# Nanobody mutations against a Chloroflexota ester cyclase

Target, an ester cyclase from a Chloroflexota bacterium: MSAEENAALVRRYFAECVARLGGPDRDRALALADELLTDDFVMFYNNDTDEEAGHGRTHHKAFLVTHARNFPDDHWTVEALVAEGDTVACRWRIQSKHARTGSSIDVRAADFFRVRDGRLAELRRFLDFKGLDQQKVRPRT

Starting nanobody (VHH): DVQLVESGGGLVQPGGSLRLSCAASESILSWNTVAWYRQGPGEQRELVAVIRAGYLEDYADSVKGRFTISRDNAKNMVYLLMSNLRPEDTAVYYCNRGGKEPWGQGTQVTVSS

The predicted pose of the binder on its target:
Amino acid sequence: MSAEENAALVRRYFAECVARLGGPDRDRALALADELLTDDFVMFYNNDTDEEAGHGRTHHKAFLVTHARNFPDDHWTVEALVAEGDTVACRWRIQSKHARTGSSIDVRAADFFRVRDGRLAELRRFLDFKGLDQQKVRPRT
Amino acid sequence: DVQLVESGGGLVQPGGSLRLSCAASESILSWNTVAWYRQGPGEQRELVAVIRAGYLEDYADSVKGRFTISRDNAKNMVYLLMSNLRPEDTAVYYCNRGGKEPWGQGTQVTVSS
């Protein structure tokens, strides 16, 4: 697929899967994940080794449901996106409130996707855990 | 190698509460996953509660609404708050970085009248 088509795939993932899991379209969003992700999709956080990574489309769908449960009113913004070949890189921001603790978060991350056979095959996410931890320990006022 | 020391277990009546603690020998700030597992008599070790991606909580169905996992990164501590305990919760409880060696000694929780 072209770089433009790969970029569109990533934008669909955020707009139609991730963003829809907290609302009435949850079942449709999960069904769409079966179209957008390879069966062997893998997600790495920061310095995750292969053994530590989240392996499989089924695992990733469960991860997304867990995220939506923890942050039911999250607001995702893709702030920048570049695509070249089968790689799509983006920077995003999430603004939300933790469902159990009530703590507000406002964090940014960088994601690197690999596309294979018209589907997302890999996500490497770089997230500032120290910044996120400080927001939860010291709520913003 | 990281060392994990679980504590806070004990004998408690049904409906009671306990707070388990886990002290890690290194900083846990960069750990994406922290979890509590349990192993009952003659059973396999099972996942009870987990924090993934540093902040996303998830629970086994058998403990949802009764147990709460938390972490204190500044103190290198992981906690499991258990409430409304049942005899079926009787087990040795272990904290871990996602199901890998090394395991600590665990802490025994016994729920009986």

The site was largely helical. Target F63, H67 and F71 offered aromatic surface, as did Y45 and F129 alongside L132, while D48, E52, R69, R100 and D133 supplied charges. The starting nanobody met it mainly through CDR2, with further contacts from CDR1, CDR3 and the framework. Numbering is sequential along each chain and follows no antibody scheme.

All structures were computer models, and every effect on binding was predicted from them rather than measured. Each mutant was made from the running best and compared with it.

## G54→S

G54→S in CDR2 was predicted to leave binding about the same. The glycine had only grazed target F129. Serine brushed Y45, F71, L127, F129 and L132 without packing firmly, and binder A53 lost its contact with target Y45. The starting design remained the running best.

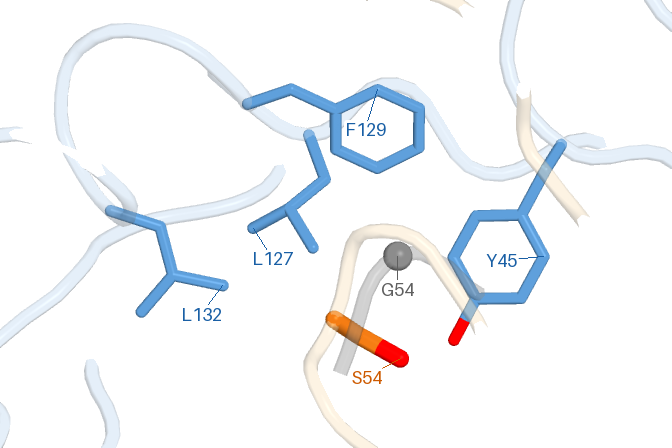
G54→S near target Y45, L127, F129 and L132, with the old side chain gray, the new one orange and target residues blue. Throughout, dashed lines are the polar contacts of just the one model drawn; some don't hold up in repeat predictions, and the text doesn't count them.

## Y55→R

The Y55→R mutant was expected to bind far more weakly, and no reliable complex emerged for it. This CDR2 tyrosine had rested against target F71 and L132. Arginine probably brought a charge to a hydrophobic patch that could not compensate for burying it. The mutation was dropped.

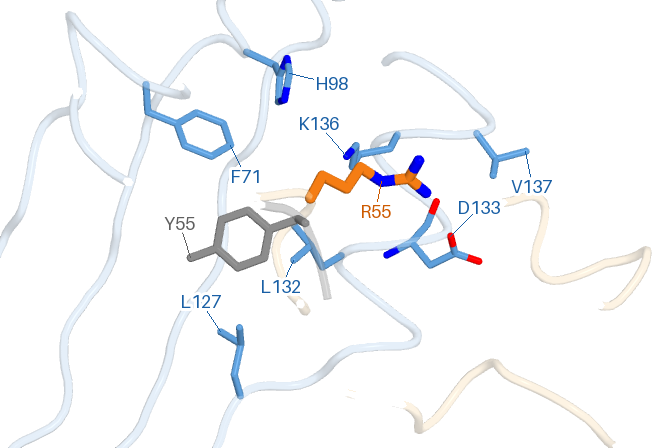
Y55→R laid onto the earlier design's pose, near target F71, H98, L132 and K136.

## N32→S

In CDR1, N32→S was predicted to weaken binding sharply. The asparagine had hydrogen-bonded to target D48 and the Y45 backbone while packing against Y45 and F129. The mutant could not be placed with confidence, but serine may have been too short to reach these partners. N32 stayed.

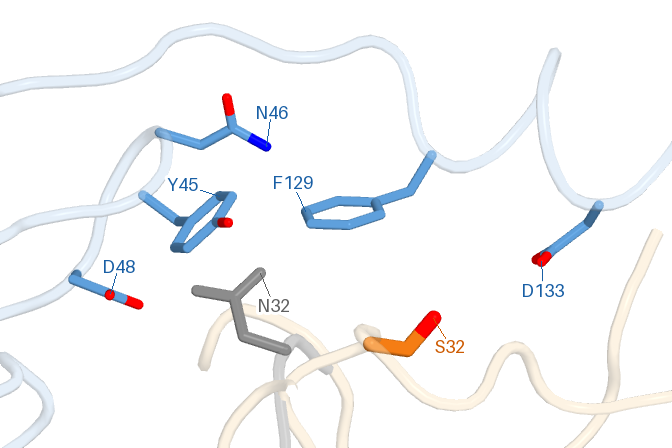
N32→S beside target Y45, D48 and F129.

## Y55→I

Y55→I was predicted to strengthen binding. Isoleucine preserved the tyrosine's contacts with target F71 and L132, added packing against H98 and K136, and hydrogen-bonded to H98 through its backbone. Together with the arginine result, this suggested that the position needed hydrophobic character but not an aromatic ring. The mutant became the running best.

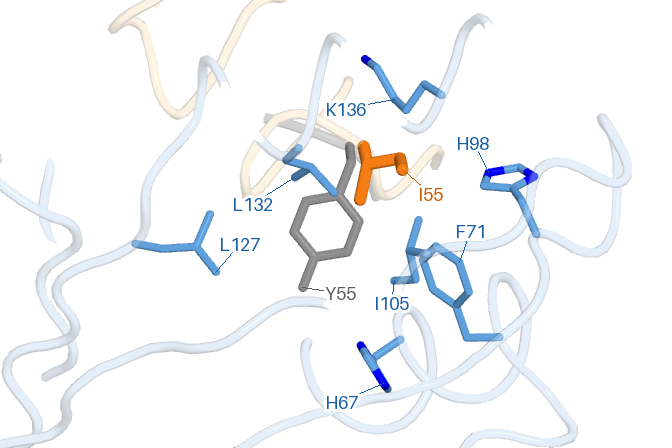
Y55→I among target F71, H98, L132 and K136.

## R52→L

Adding R52→L in CDR2 was expected to help. The arginine had made only glancing contact with target H59, and leucine sat just as lightly against F63 and T66. Binder I55 also lost its packing and hydrogen bond with target H98, so the contacts did not explain the gain. Removing an unpaired charge near a hydrophobic surface was one possible cause. L52 was carried forward.

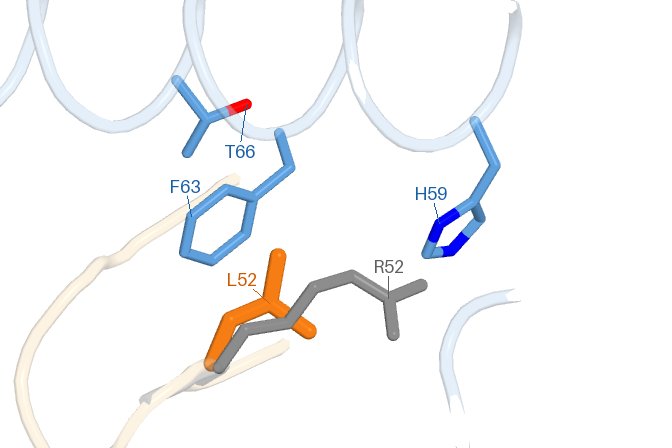
R52→L near target H59, F63 and T66.

## N32→K

With N32→K, binding was predicted to strengthen. Lysine gave up the hydrogen bond to the target Y45 backbone but still packed against Y45 and F129. It also formed a salt bridge with D48, in place of a hydrogen bond, and reached the backbone of target E52. A long carbon chain ending in a positive charge seemed to suit aromatic residues bordered by an acid. K32 joined I55 and L52 in the running best.

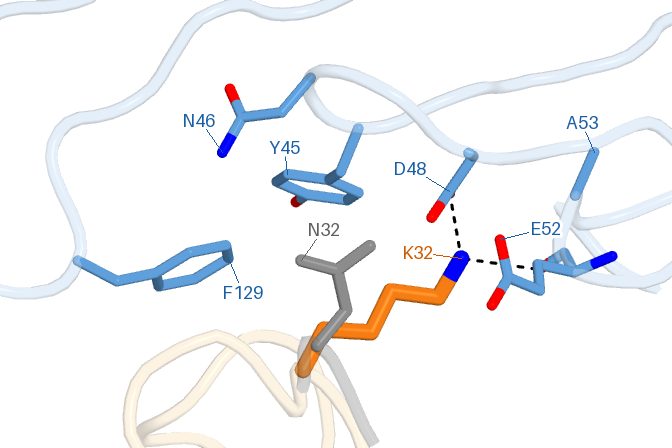
N32→K with target Y45, D48, E52 and F129.

## L56→V

L56→V in CDR2 was expected to hurt badly, and the mutant had no dependable binding pose. Leucine had nestled among target F63, H67, N70 and F71. Valine is also hydrophobic, but it is shorter and branches closer to the backbone, so it probably could not fill the same space. The leucine was retained.

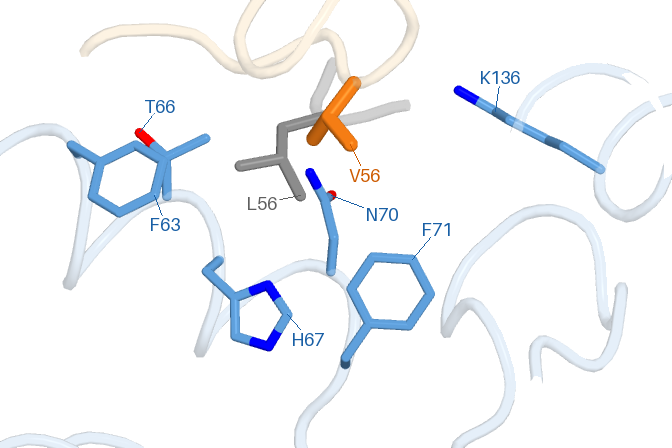
L56→V facing target F63, H67, N70 and F71.

## E101→G

No appreciable change in binding was predicted for E101→G. Neither glutamate nor glycine at this CDR3 position made lasting contact with the target, which fitted the neutral result. The running best was unchanged.

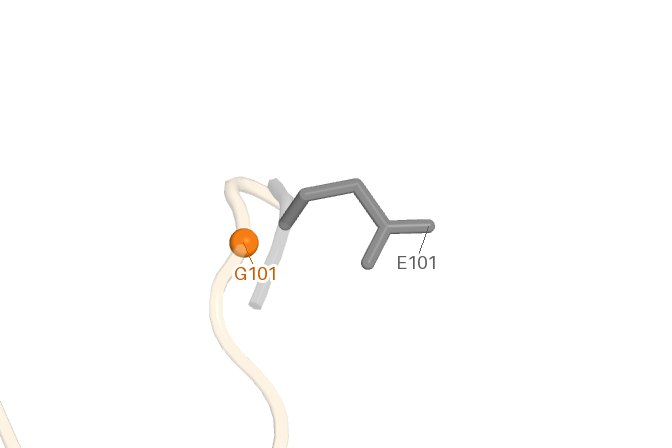
E101→G, with no target residue close enough to be drawn.

## A53→Y

A53→Y in CDR2 was predicted to weaken binding. Tyrosine packed against the same target residues as alanine, Y45 and F63, while binder K32 lost its hydrogen bond to the target E52 backbone. The ring gained no new partner, and its bulk may have disturbed the fit nearby. It was not kept.

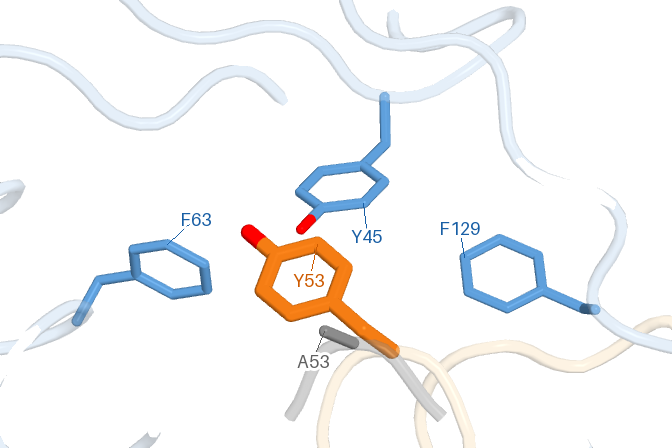
A53→Y near target Y45, F63 and F129.

## L56→R

A large loss of binding was predicted for L56→R, whose position on the target became uncertain. Arginine is longer than leucine and positively charged, and the pocket lined by target F63, H67, N70 and F71 offered no acid to pair with it. Both shape and charge probably counted against it, and L56 remained.

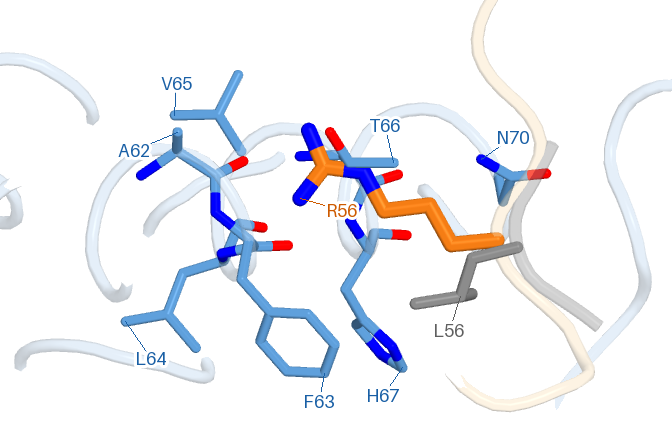
L56→R laid onto the earlier design's pose, near target F63, T66, H67 and N70.

## R97→Y

The CDR3 mutation R97→Y was expected to hurt considerably. R97 had formed a salt bridge with target E52 in the starting design, though it only skimmed that residue in the running best. Tyrosine made no consistent contact.

CDR1 contacts changed too. Binder W31 gained packing on target Y45 and N46 and a hydrogen bond to D48, but binder L29 left target K130 and D133, and binder K32 left target Y45. The arginine may have helped position the nanobody despite touching so little. The mutant was set aside.

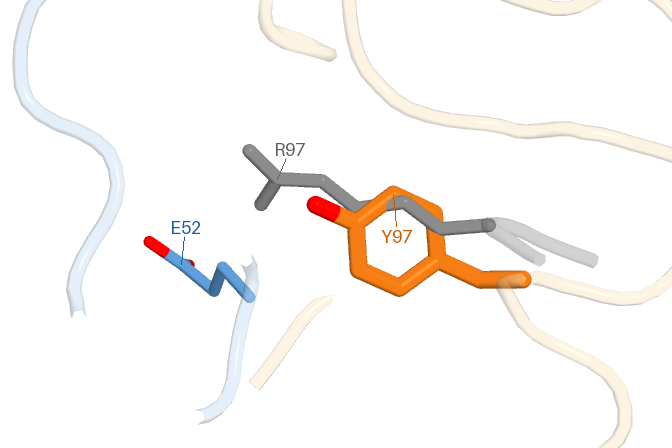
R97→Y near target E52.

## D58→E

D58→E in CDR2 was predicted to weaken binding greatly, and no trustworthy pose was found. Aspartate had lain against target T66 and formed a salt bridge with R69. Glutamate carries the same charge on a chain one carbon longer, so the pairing apparently depended on geometry as well as charge. D58 was retained.

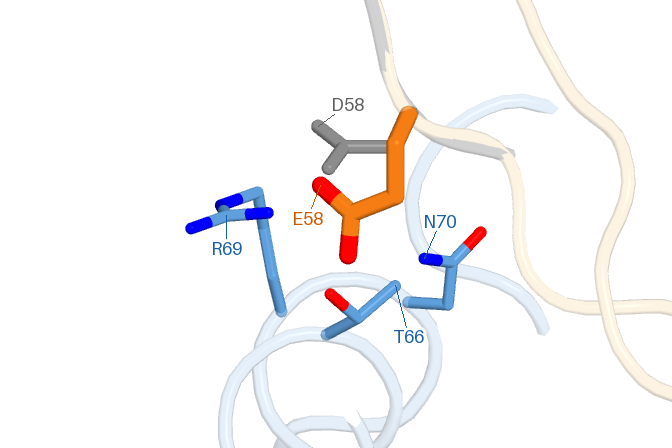
D58→E laid onto the earlier design's pose, beside target T66, R69 and N70.

## A53→K

A53→K was expected to hurt severely, and its modelled placement was unreliable. Where alanine had tucked against target Y45 and F63, lysine introduced both length and charge. Since tyrosine had also fared worse, space was probably limited, with the charge perhaps adding a further cost. Alanine stayed.

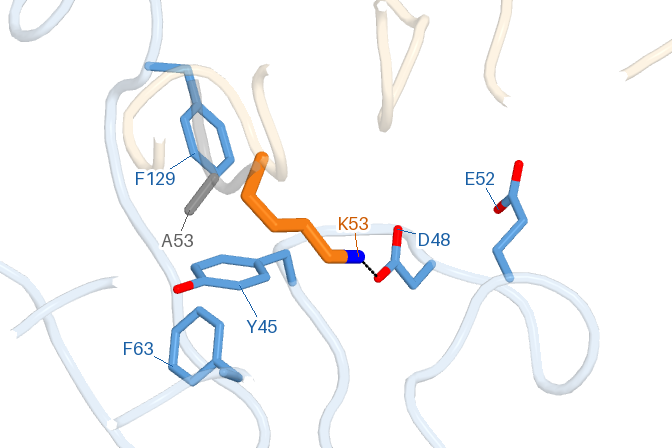
A53→K near target Y45, D48, E52 and F63.

## E57→K

Reversing a CDR2 charge with E57→K was predicted to weaken binding drastically. Glutamate had packed against target R100 and formed a salt bridge with it, while its backbone hydrogen-bonded to target N70. The mutant yielded no convincing complex, plausibly because lysine turned attraction to R100 into repulsion. It was discarded.

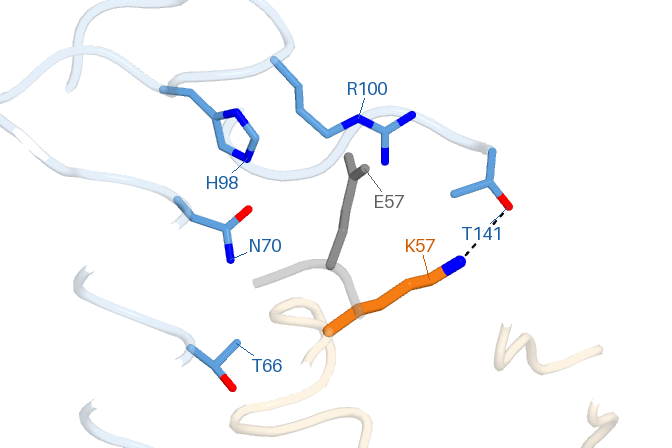
E57→K near target N70 and R100.

## L56→E

For L56→E, the prediction was much weaker binding. Glutamate still packed against target F63, H67 and F71 and even hydrogen-bonded to H67, though it lost contact with N70. One hydrogen bond probably could not repay the cost of stripping water from a carboxylate in this aromatic pocket. The running best kept its leucine.

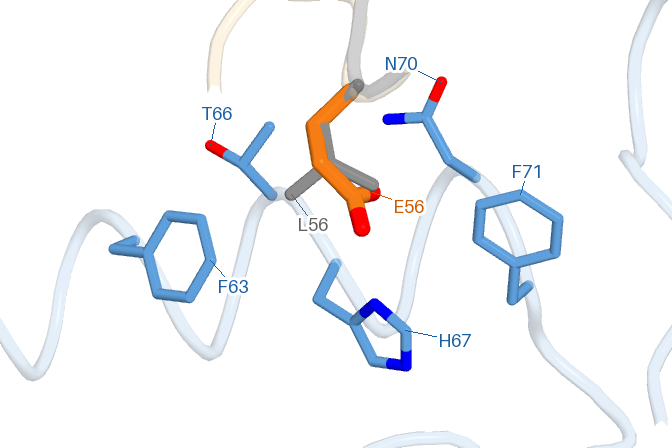
L56→E among target F63, H67, N70 and F71.

## G54→I

G54→I was expected neither to help nor to hurt. By then, G54 formed a backbone hydrogen bond with target K136. Isoleucine preserved it and added packing against F129, L132 and D133. However, binder K32 lost its packing on target D48 and its hydrogen bond to the target E52 backbone, and binder A53 lost contact with target F63. Gains and losses may have cancelled, and the mutation was not adopted.

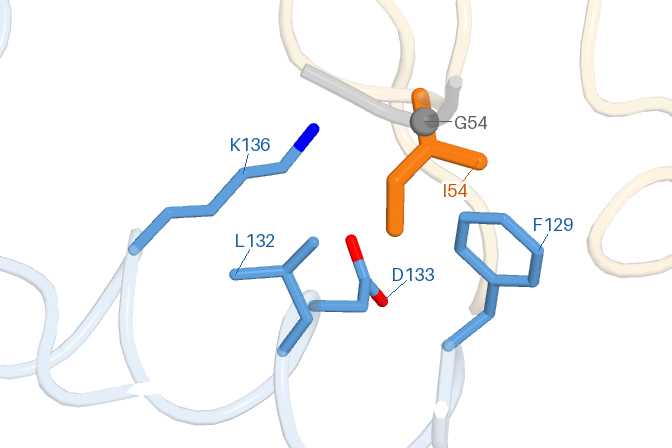
G54→I with target F129, L132, D133 and K136.

## G54→P

G54→P was predicted to strengthen binding. The backbone hydrogen bond to target K136 disappeared, but proline packed against F129 and L132, and binder L52 settled onto target F63. Unlike serine, proline added firm hydrophobic contact, and unlike isoleucine, it spared its neighbours' contacts. Its ring may also have stiffened CDR2 in a suitable shape. This mutant became the running best.

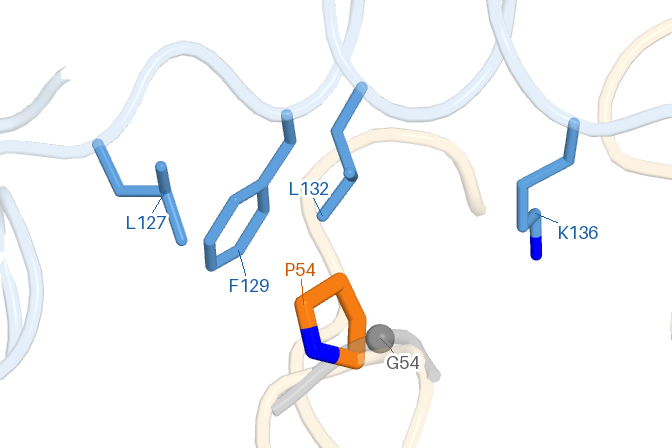
G54→P with target L127, F129, L132 and K136.

## The final design

The best design overall combined N32→K, R52→L, G54→P and Y55→I. It was predicted to bind far more strongly than the starting nanobody, and its interface was modelled with confidence.

Final sequence: DVQLVESGGGLVQPGGSLRLSCAASESILSWKTVAWYRQGPGEQRELVAVILAPILEDYADSVKGRFTISRDNAKNMVYLLMSNLRPEDTAVYYCNRGGKEPWGQGTQVTVSS

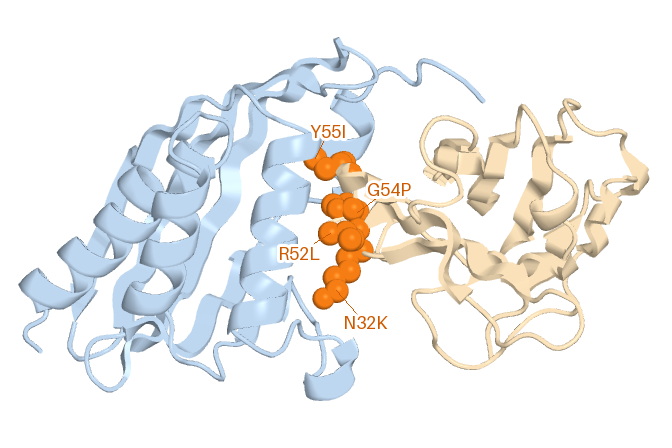
The final complex, with the target pale blue, the nanobody pale orange and side chains that differ from the start as orange spheres.

## What the predictions favored

The predictions favored a closely fitted hydrophobic stretch in CDR2. Binder L56 sat among target F63, H67, N70 and F71, where shorter or charged replacements were very costly. Binder I55 suited target F71 and L132, compact P54 suited F129 and L132, and L52 lay against F63. Binder position 53 did best with small alanine against target Y45 and F63.

Around this core, the models favored complementary charges with the right reach: binder K32 for target D48, binder E57 for target R100, and binder D58 for target R69. Binder R97 was worth keeping despite its sparse contact. Binder L29, T68, N73 and K100 also touched the target, but their preferences went untested.

The changes to avoid, on these predictions, were charge at binder positions 55 and 56, bulk at 53, a short side chain at 32, charge reversal at 57 and extra length at 58. New contacts alone were a poor guide, especially when they came at the expense of existing ones.